Student: The target is the DUF4911 domain-containing protein from Desulfurobacteriaceae.

Target sequence: MKKAIMKGRNLLCKVDVKDIAFLNAIFEWYHEVATVRTKDRKEGLIELWIAPTFYEDALKAIDYLKSGGFVKKFEIVKEVGDDWHKE

Starting nanobody: QVQLVESGGGMVQPGGSLRLSCAASGFTFSSYDMSWVRRAPGKGPEWVSYIYPGGNRTLYADSVKGRFTISRDNAKNTLYLQMNSLKPEDTALYYCARIDIRRTLKGYWGQGTQVTVSS

Folding the sequences together gives this model.
Amino acid sequence: MKKAIMKGRNLLCKVDVKDIAFLNAIFEWYHEVATVRTKDRKEGLIELWIAPTFYEDALKAIDYLKSGGFVKKFEIVKEVGDDWHKE
Amino acid sequence: QVQLVESGGGMVQPGGSLRLSCAASGFTFSSYDMSWVRRAPGKGPEWVSYIYPGGNRTLYADSVKGRFTISRDNAKNTLYLQMNSLKPEDTALYYCARIDIRRTLKGYWGQGTQVTVSS
Repeated sequence: MKKAIMKGRNLLCKVDVKDIAFLNAIFEWYHEVATVRTKDRKEGLIELWIAPTFYEDALKAIDYLKSGGFVKKFEIVKEVGDDWHKE
Repeated sequence: QVQLVESGGGMVQPGGSLRLSCAASGFTFSSYDMSWVRRAPGKGPEWVSYIYPGGNRTLYADSVKGRFTISRDNAKNTLYLQMNSLKPEDTALYYCARIDIRRTLKGYWGQGTQVTVSS
């Protein structure tokens, strides 16, 4: 049976600098969902490299983290065009 | 069904201590990372602390670091928050929250326990 092929998605995000340690910790636990890469710690810029099967889940998780007060801000700035996944 | 019930809140003077508890049921508590979140009067929710399922990693908001200690007893399905050196700005409704970003379902929260710090 052929699985649906989905590409991994990379998002450039702006977060509060004080939340970066928390975001690293939670995604290290949930590494199958996404990887966090800090692009500019002073400006709170991270890339979120989301696994193909978790894209919608990751978007909901961002909303949950924001609305629940886990992070002060988490803004998607843009999607970065890179293909992390080969099918 | 998932339930989280917080307790241990109360009124204390500045510099005092309280220990909050969160009793969990309806899920495999030992498999979930957990958090404490608080809501002060007139403000939105504020994350306080976070703990891994095994208890081997903890994180704290800067405002409570060094004063609060999160812990868990997986055999008793209970999450704790030891709160020392309490300040008036710690006055809030404190919630226990279950996190599972793998599924990104709605978060689970208790009804909260009130902590009031005033002289």

Tutor: Every structure and binding outcome here is computed rather than measured.

Student: Numbering each chain sequentially, what do the binder swaps Y52F and G107E do?

Tutor: Together they are predicted to boost binding. In CDR2, Y52 hydrogen-bonds to the backbone of target A25. F52 lacks that hydroxyl and rests against target I26 while keeping W29. In CDR3, E107 lies against target Y64, which glycine only grazes. Either swap could be responsible, and this mutant becomes the incumbent, the design to beat.

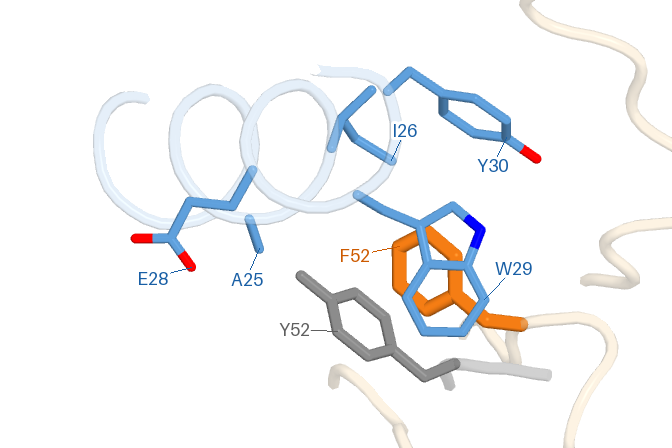
Y52F is shown with the old side chain gray, the new one orange, and target A25, I26 and W29 blue. The close-ups each come from a single predicted structure, whose polar contacts are dashed; the description keeps to bonds found in a majority of the models.

Student: What about D33Y with R57M?

Tutor: That pair is predicted to be severely damaging. In the incumbent, D33 in CDR1 hydrogen-bonds to target Y30, and R57 leans on target W29. Tyrosine may be too bulky to replace aspartate, but the mutant cannot be placed reliably, so that is an inference.

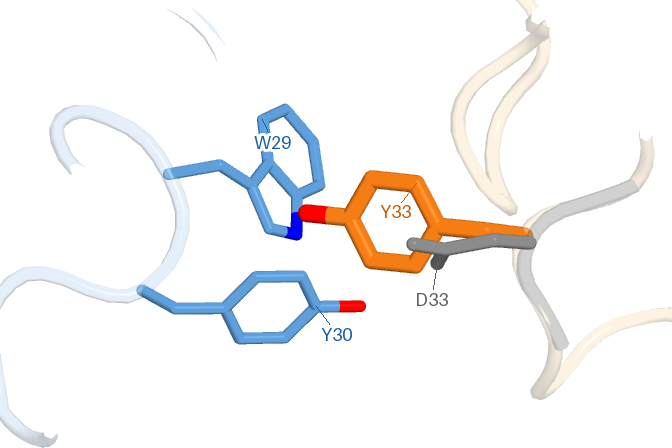
D33Y is overlaid on the incumbent's pose beside target W29 and Y30.

Student: And D33V, Y50W and T104H together?

Tutor: They are predicted to diminish binding. V33 meets target I26, W29 and Y30, but hydrogen-bonds only through its backbone. Binder Y50 spans target F22, I26 and F70, whereas W50 keeps only F22. H104 loses threonine's contact with target K60. These losses may outweigh the new packing.

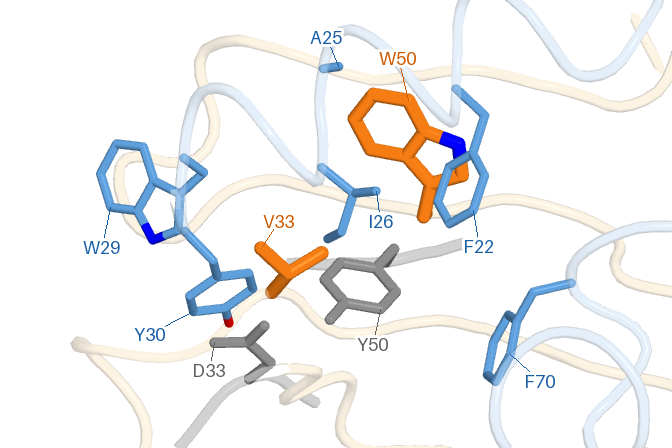
Y50W and D33V appear with target F22, I26, W29, Y30 and F70.

Student: How does F52I with R102H fare?

Tutor: It is predicted to diminish binding sharply, and no dependable pose emerges. The swaps remove the aromatic ring against target I26 and W29, and the arginine that forms a salt bridge with target E32. Histidine, shorter and mostly neutral, probably cannot replace that charge pair.

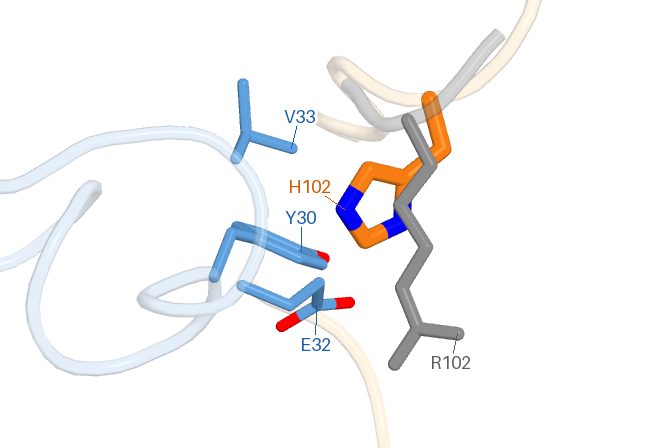
R102H is drawn near target Y30, E32 and V33.

Student: Suppose the swaps are I99T and R102L?

Tutor: This mutant is predicted to be damaging. The incumbent's I99 touches target Y64 and F70, rings that may suit a smaller, polar threonine less well. Leucine at 102 cannot form the salt bridge with target E32. The new contacts themselves are uncertain.

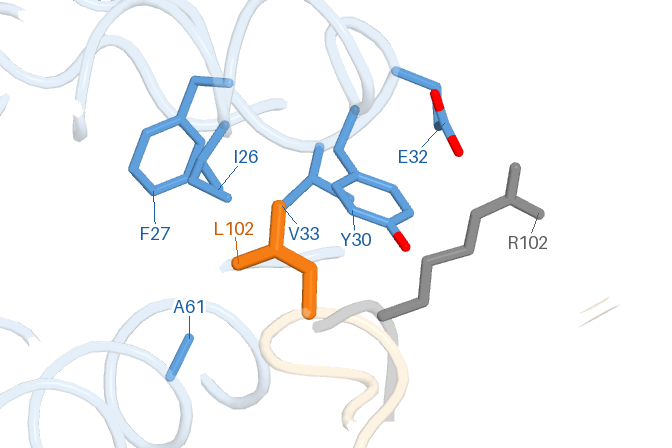
R102L is shown among target F27, Y30, E32 and V33.

Student: What if R102L comes with I101Y instead?

Tutor: Then the combination is predicted to be highly damaging. Binder I101 nestles among target I26, Y30 and L65. Tyrosine might crowd that hydrophobic spot while the neighbouring salt bridge is also lost, though there is no trustworthy structure to check.

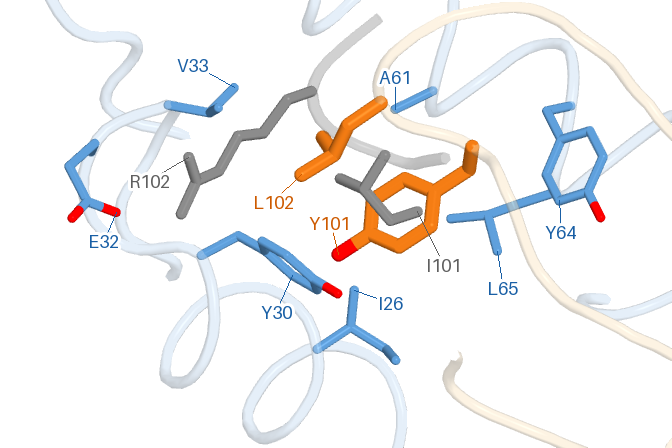
I101Y and R102L appear with target I26, Y30, E32 and L65.

Student: How about L59K, A97V and R102K?

Tutor: These are predicted to diminish binding greatly, leaving the pose unresolved. L59 covers target F22 and A25, a nonpolar patch where lysine's charge may be unwelcome. A97 only skims target Y64, and valine adds bulk there. K102 keeps the positive charge that target E32 pairs with, so it is the least obvious suspect.

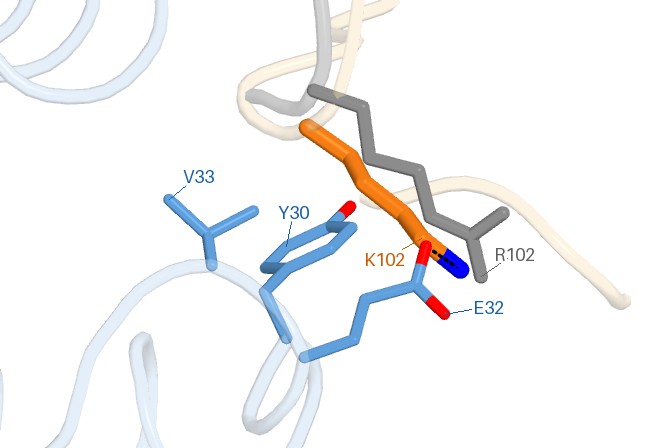
R102K is drawn beside target Y30, E32 and V33.

Student: What happens with D33M and P53W?

Tutor: The pair is predicted to be very damaging. Methionine cannot reproduce D33's side-chain hydrogen bond to target Y30, and tryptophan is far larger than the proline resting on target W29. With no credible placement, lost bonding and crowding are both only possibilities.

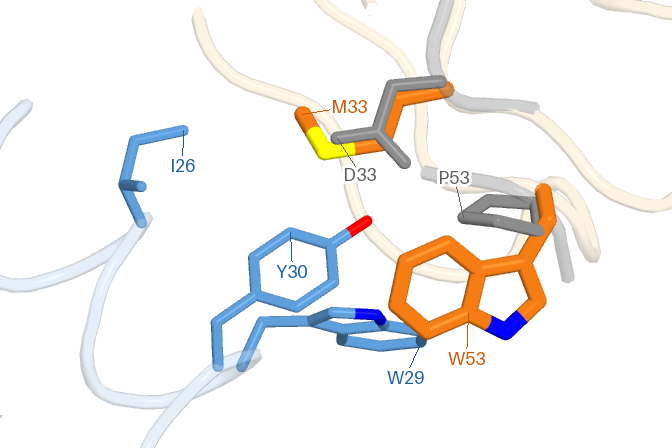
D33M and P53W are overlaid on the incumbent's pose near target I26, W29 and Y30.

Student: And R102K paired with T104H?

Tutor: That is predicted to be advantageous, making this mutant the incumbent. K102 preserves the salt bridge with target E32 and the contact with Y30. Where T104 meets only target K60, H104 lies against K60, A61 and Y64 and hydrogen-bonds to the backbone of D57 and A61. That broader reach plausibly helps. Both swaps also occur in losing mutants, so their company matters.

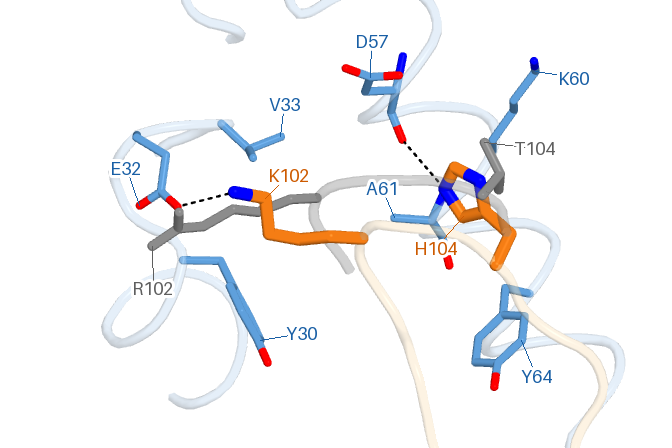
T104H and R102K appear with target Y30, E32, D57, K60, A61 and Y64.

Student: From there, what do Y50M, R57M and K102F do?

Tutor: They are predicted to diminish binding drastically. In the incumbent, R57 and K102 form salt bridges with target E28 and E32, and Y50 sits against target F22, I26 and F70. Removing both charges and that ring is probably too much, although the mutant's geometry is unclear.

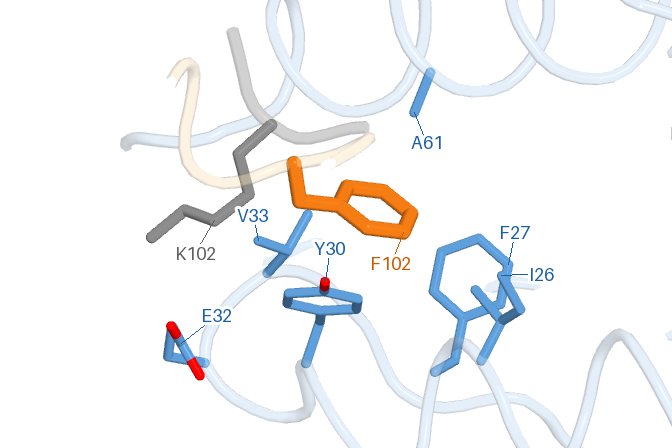
K102F is shown among target F27, Y30, E32 and V33.

Student: What about tryptophans, with Y50W and F52W?

Tutor: Those are predicted to be strongly damaging. Binder Y50 and F52 both touch target I26, with F52 also against W29 and Y30. Two larger rings may not fit side by side, but no reliable pose confirms it.

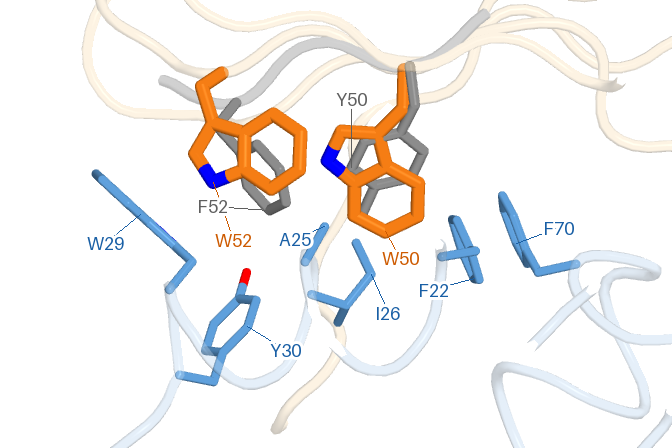
F52W and Y50W appear with target F22, I26, W29, Y30 and F70.

Student: And Y50F with L59W?

Tutor: This combination is predicted to diminish binding markedly. F50 keeps target I26 but loses F22 and F70, while W59 meets target F22 and A25 as leucine does. The binder shifts, and its D33 hydrogen-bonds to target W29 instead of Y30. Either the added bulk or the missing hydroxyl could cause the shift.

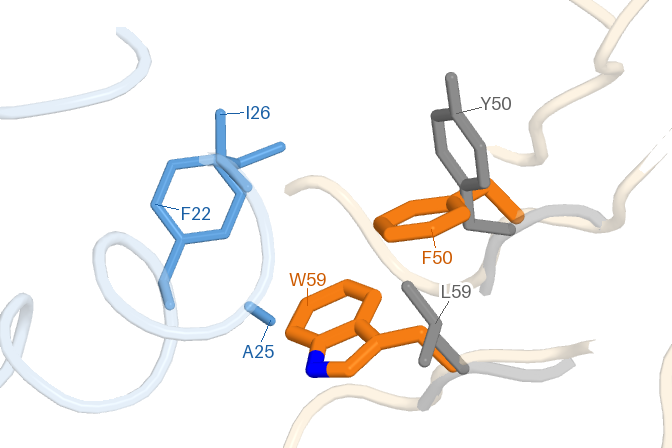
Y50F and L59W are shown near target F22, A25 and I26, with the incumbent overlaid on the new pose.

Student: How do H104P, L105G and E107D fare?

Tutor: They are predicted to boost binding greatly, and all three enter the incumbent. P104 rests on target D57, K60 and A61 without histidine's hydrogen bonds. G105 loses a backbone hydrogen bond to target Y64, while D107 keeps glutamate's contact with that ring. Elsewhere, framework V37 and P45 regain target F70 and G68. The reshaped loop may let the binder settle better, but the contacts do not explain so large a gain.

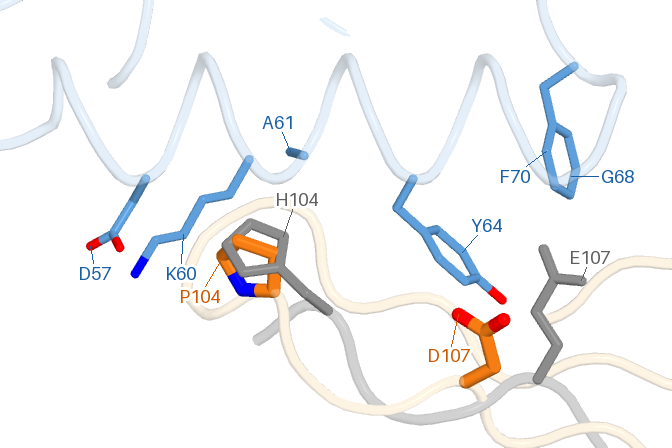
H104P and E107D appear with target D57, K60, A61 and Y64.

Student: What do R98H, I101R and D107R give?

Tutor: A mutant that is predicted to be severely damaging to binding, with no settled pose. R98 only brushes target Y64, and D107R reverses a charge beside that ring. I101R brings a charge to the position facing target I26, Y30 and L65, a likely cost that these swaps do not isolate.

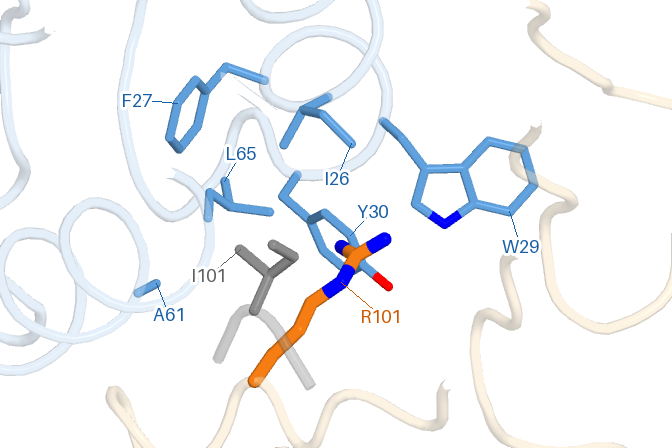
I101R is overlaid on the incumbent's pose among target I26, Y30 and L65.

Student: And P104G with G105L?

Tutor: That pair is predicted to be advantageous, and it carries forward. G104 only grazes the target helix that proline rests on, and the restored L105 just reaches target Y64. Binder K106 now lies against that ring, while I99, D107 and W109 lose contacts with it. A loop rearrangement may help, but the contacts offer no clear reason.

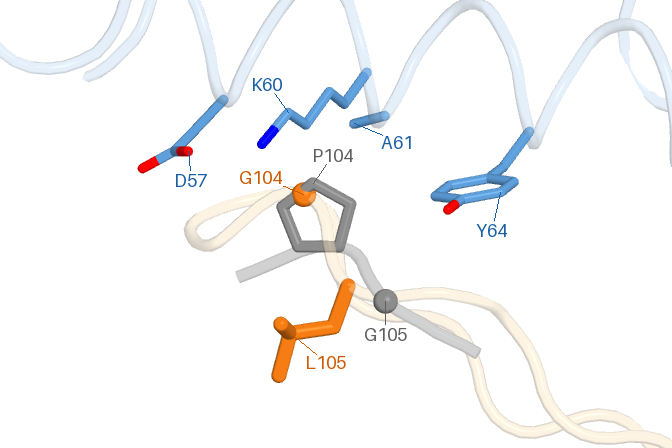
P104G and G105L are drawn beside target D57, K60, A61 and Y64.

Student: What about I101V and L105N?

Tutor: They are predicted to diminish binding steeply. V101 keeps target I26 and L65 but trades Y30 for Y64, and N105 makes as little contact as leucine. Binder F52 also loses target Y30, while V37 and P45 lose target F70 and G68. The shorter valine may loosen packing around target Y30, though asparagine could contribute.

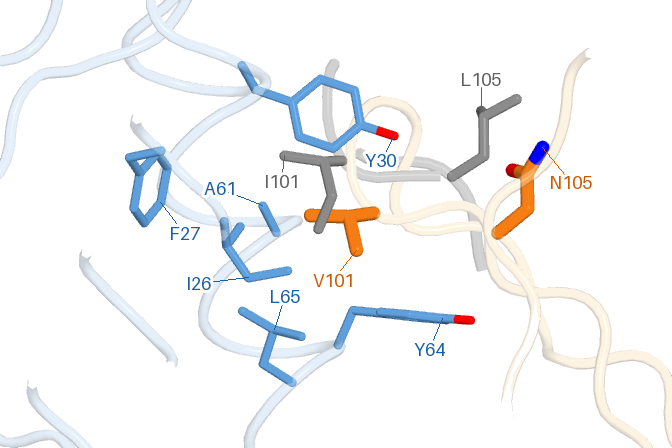
I101V and L105N appear with target I26, Y30, Y64 and L65.

Student: Which design ranks highest overall?

Tutor: The incumbent that takes in P104G and G105L. It differs from the start by Y52F, R102K, T104G and G107D, which together are predicted to boost binding greatly, and its interface is modelled with confidence.

Final sequence: QVQLVESGGGMVQPGGSLRLSCAASGFTFSSYDMSWVRRAPGKGPEWVSYIFPGGNRTLYADSVKGRFTISRDNAKNTLYLQMNSLKPEDTALYYCARIDIKRGLKDYWGQGTQVTVSS

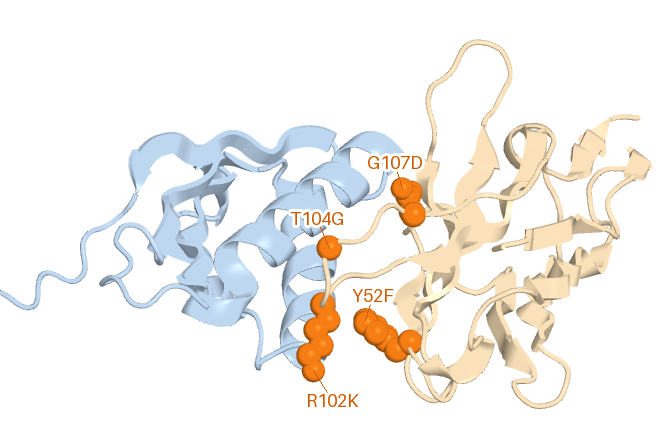
The whole final complex shows the target pale blue, the binder pale orange and the side chains that differ from the start as orange spheres.

Student: So what does this target want from a binder?

Tutor: The predictions favor closely fitted hydrophobic packing. Binder Y50 and F52 lay rings across target F22, I26, W29 and Y30, flanked by compact P53 and nonpolar L59. Isoleucine at 101 fits target I26, Y30 and L65, while binder V37, W47 and I99 surround target F70. Two polar anchors persist: binder D33 to target Y30, and a positive residue at 102 to target E32.

Binder positions 104 to 107 allow more variety. The predictions disfavor mutants that enlarge 33, 50, 52, 53 or 59, replace I101 or remove the charge at 102. Because the swaps always come in groups, those warnings apply most firmly to the combinations.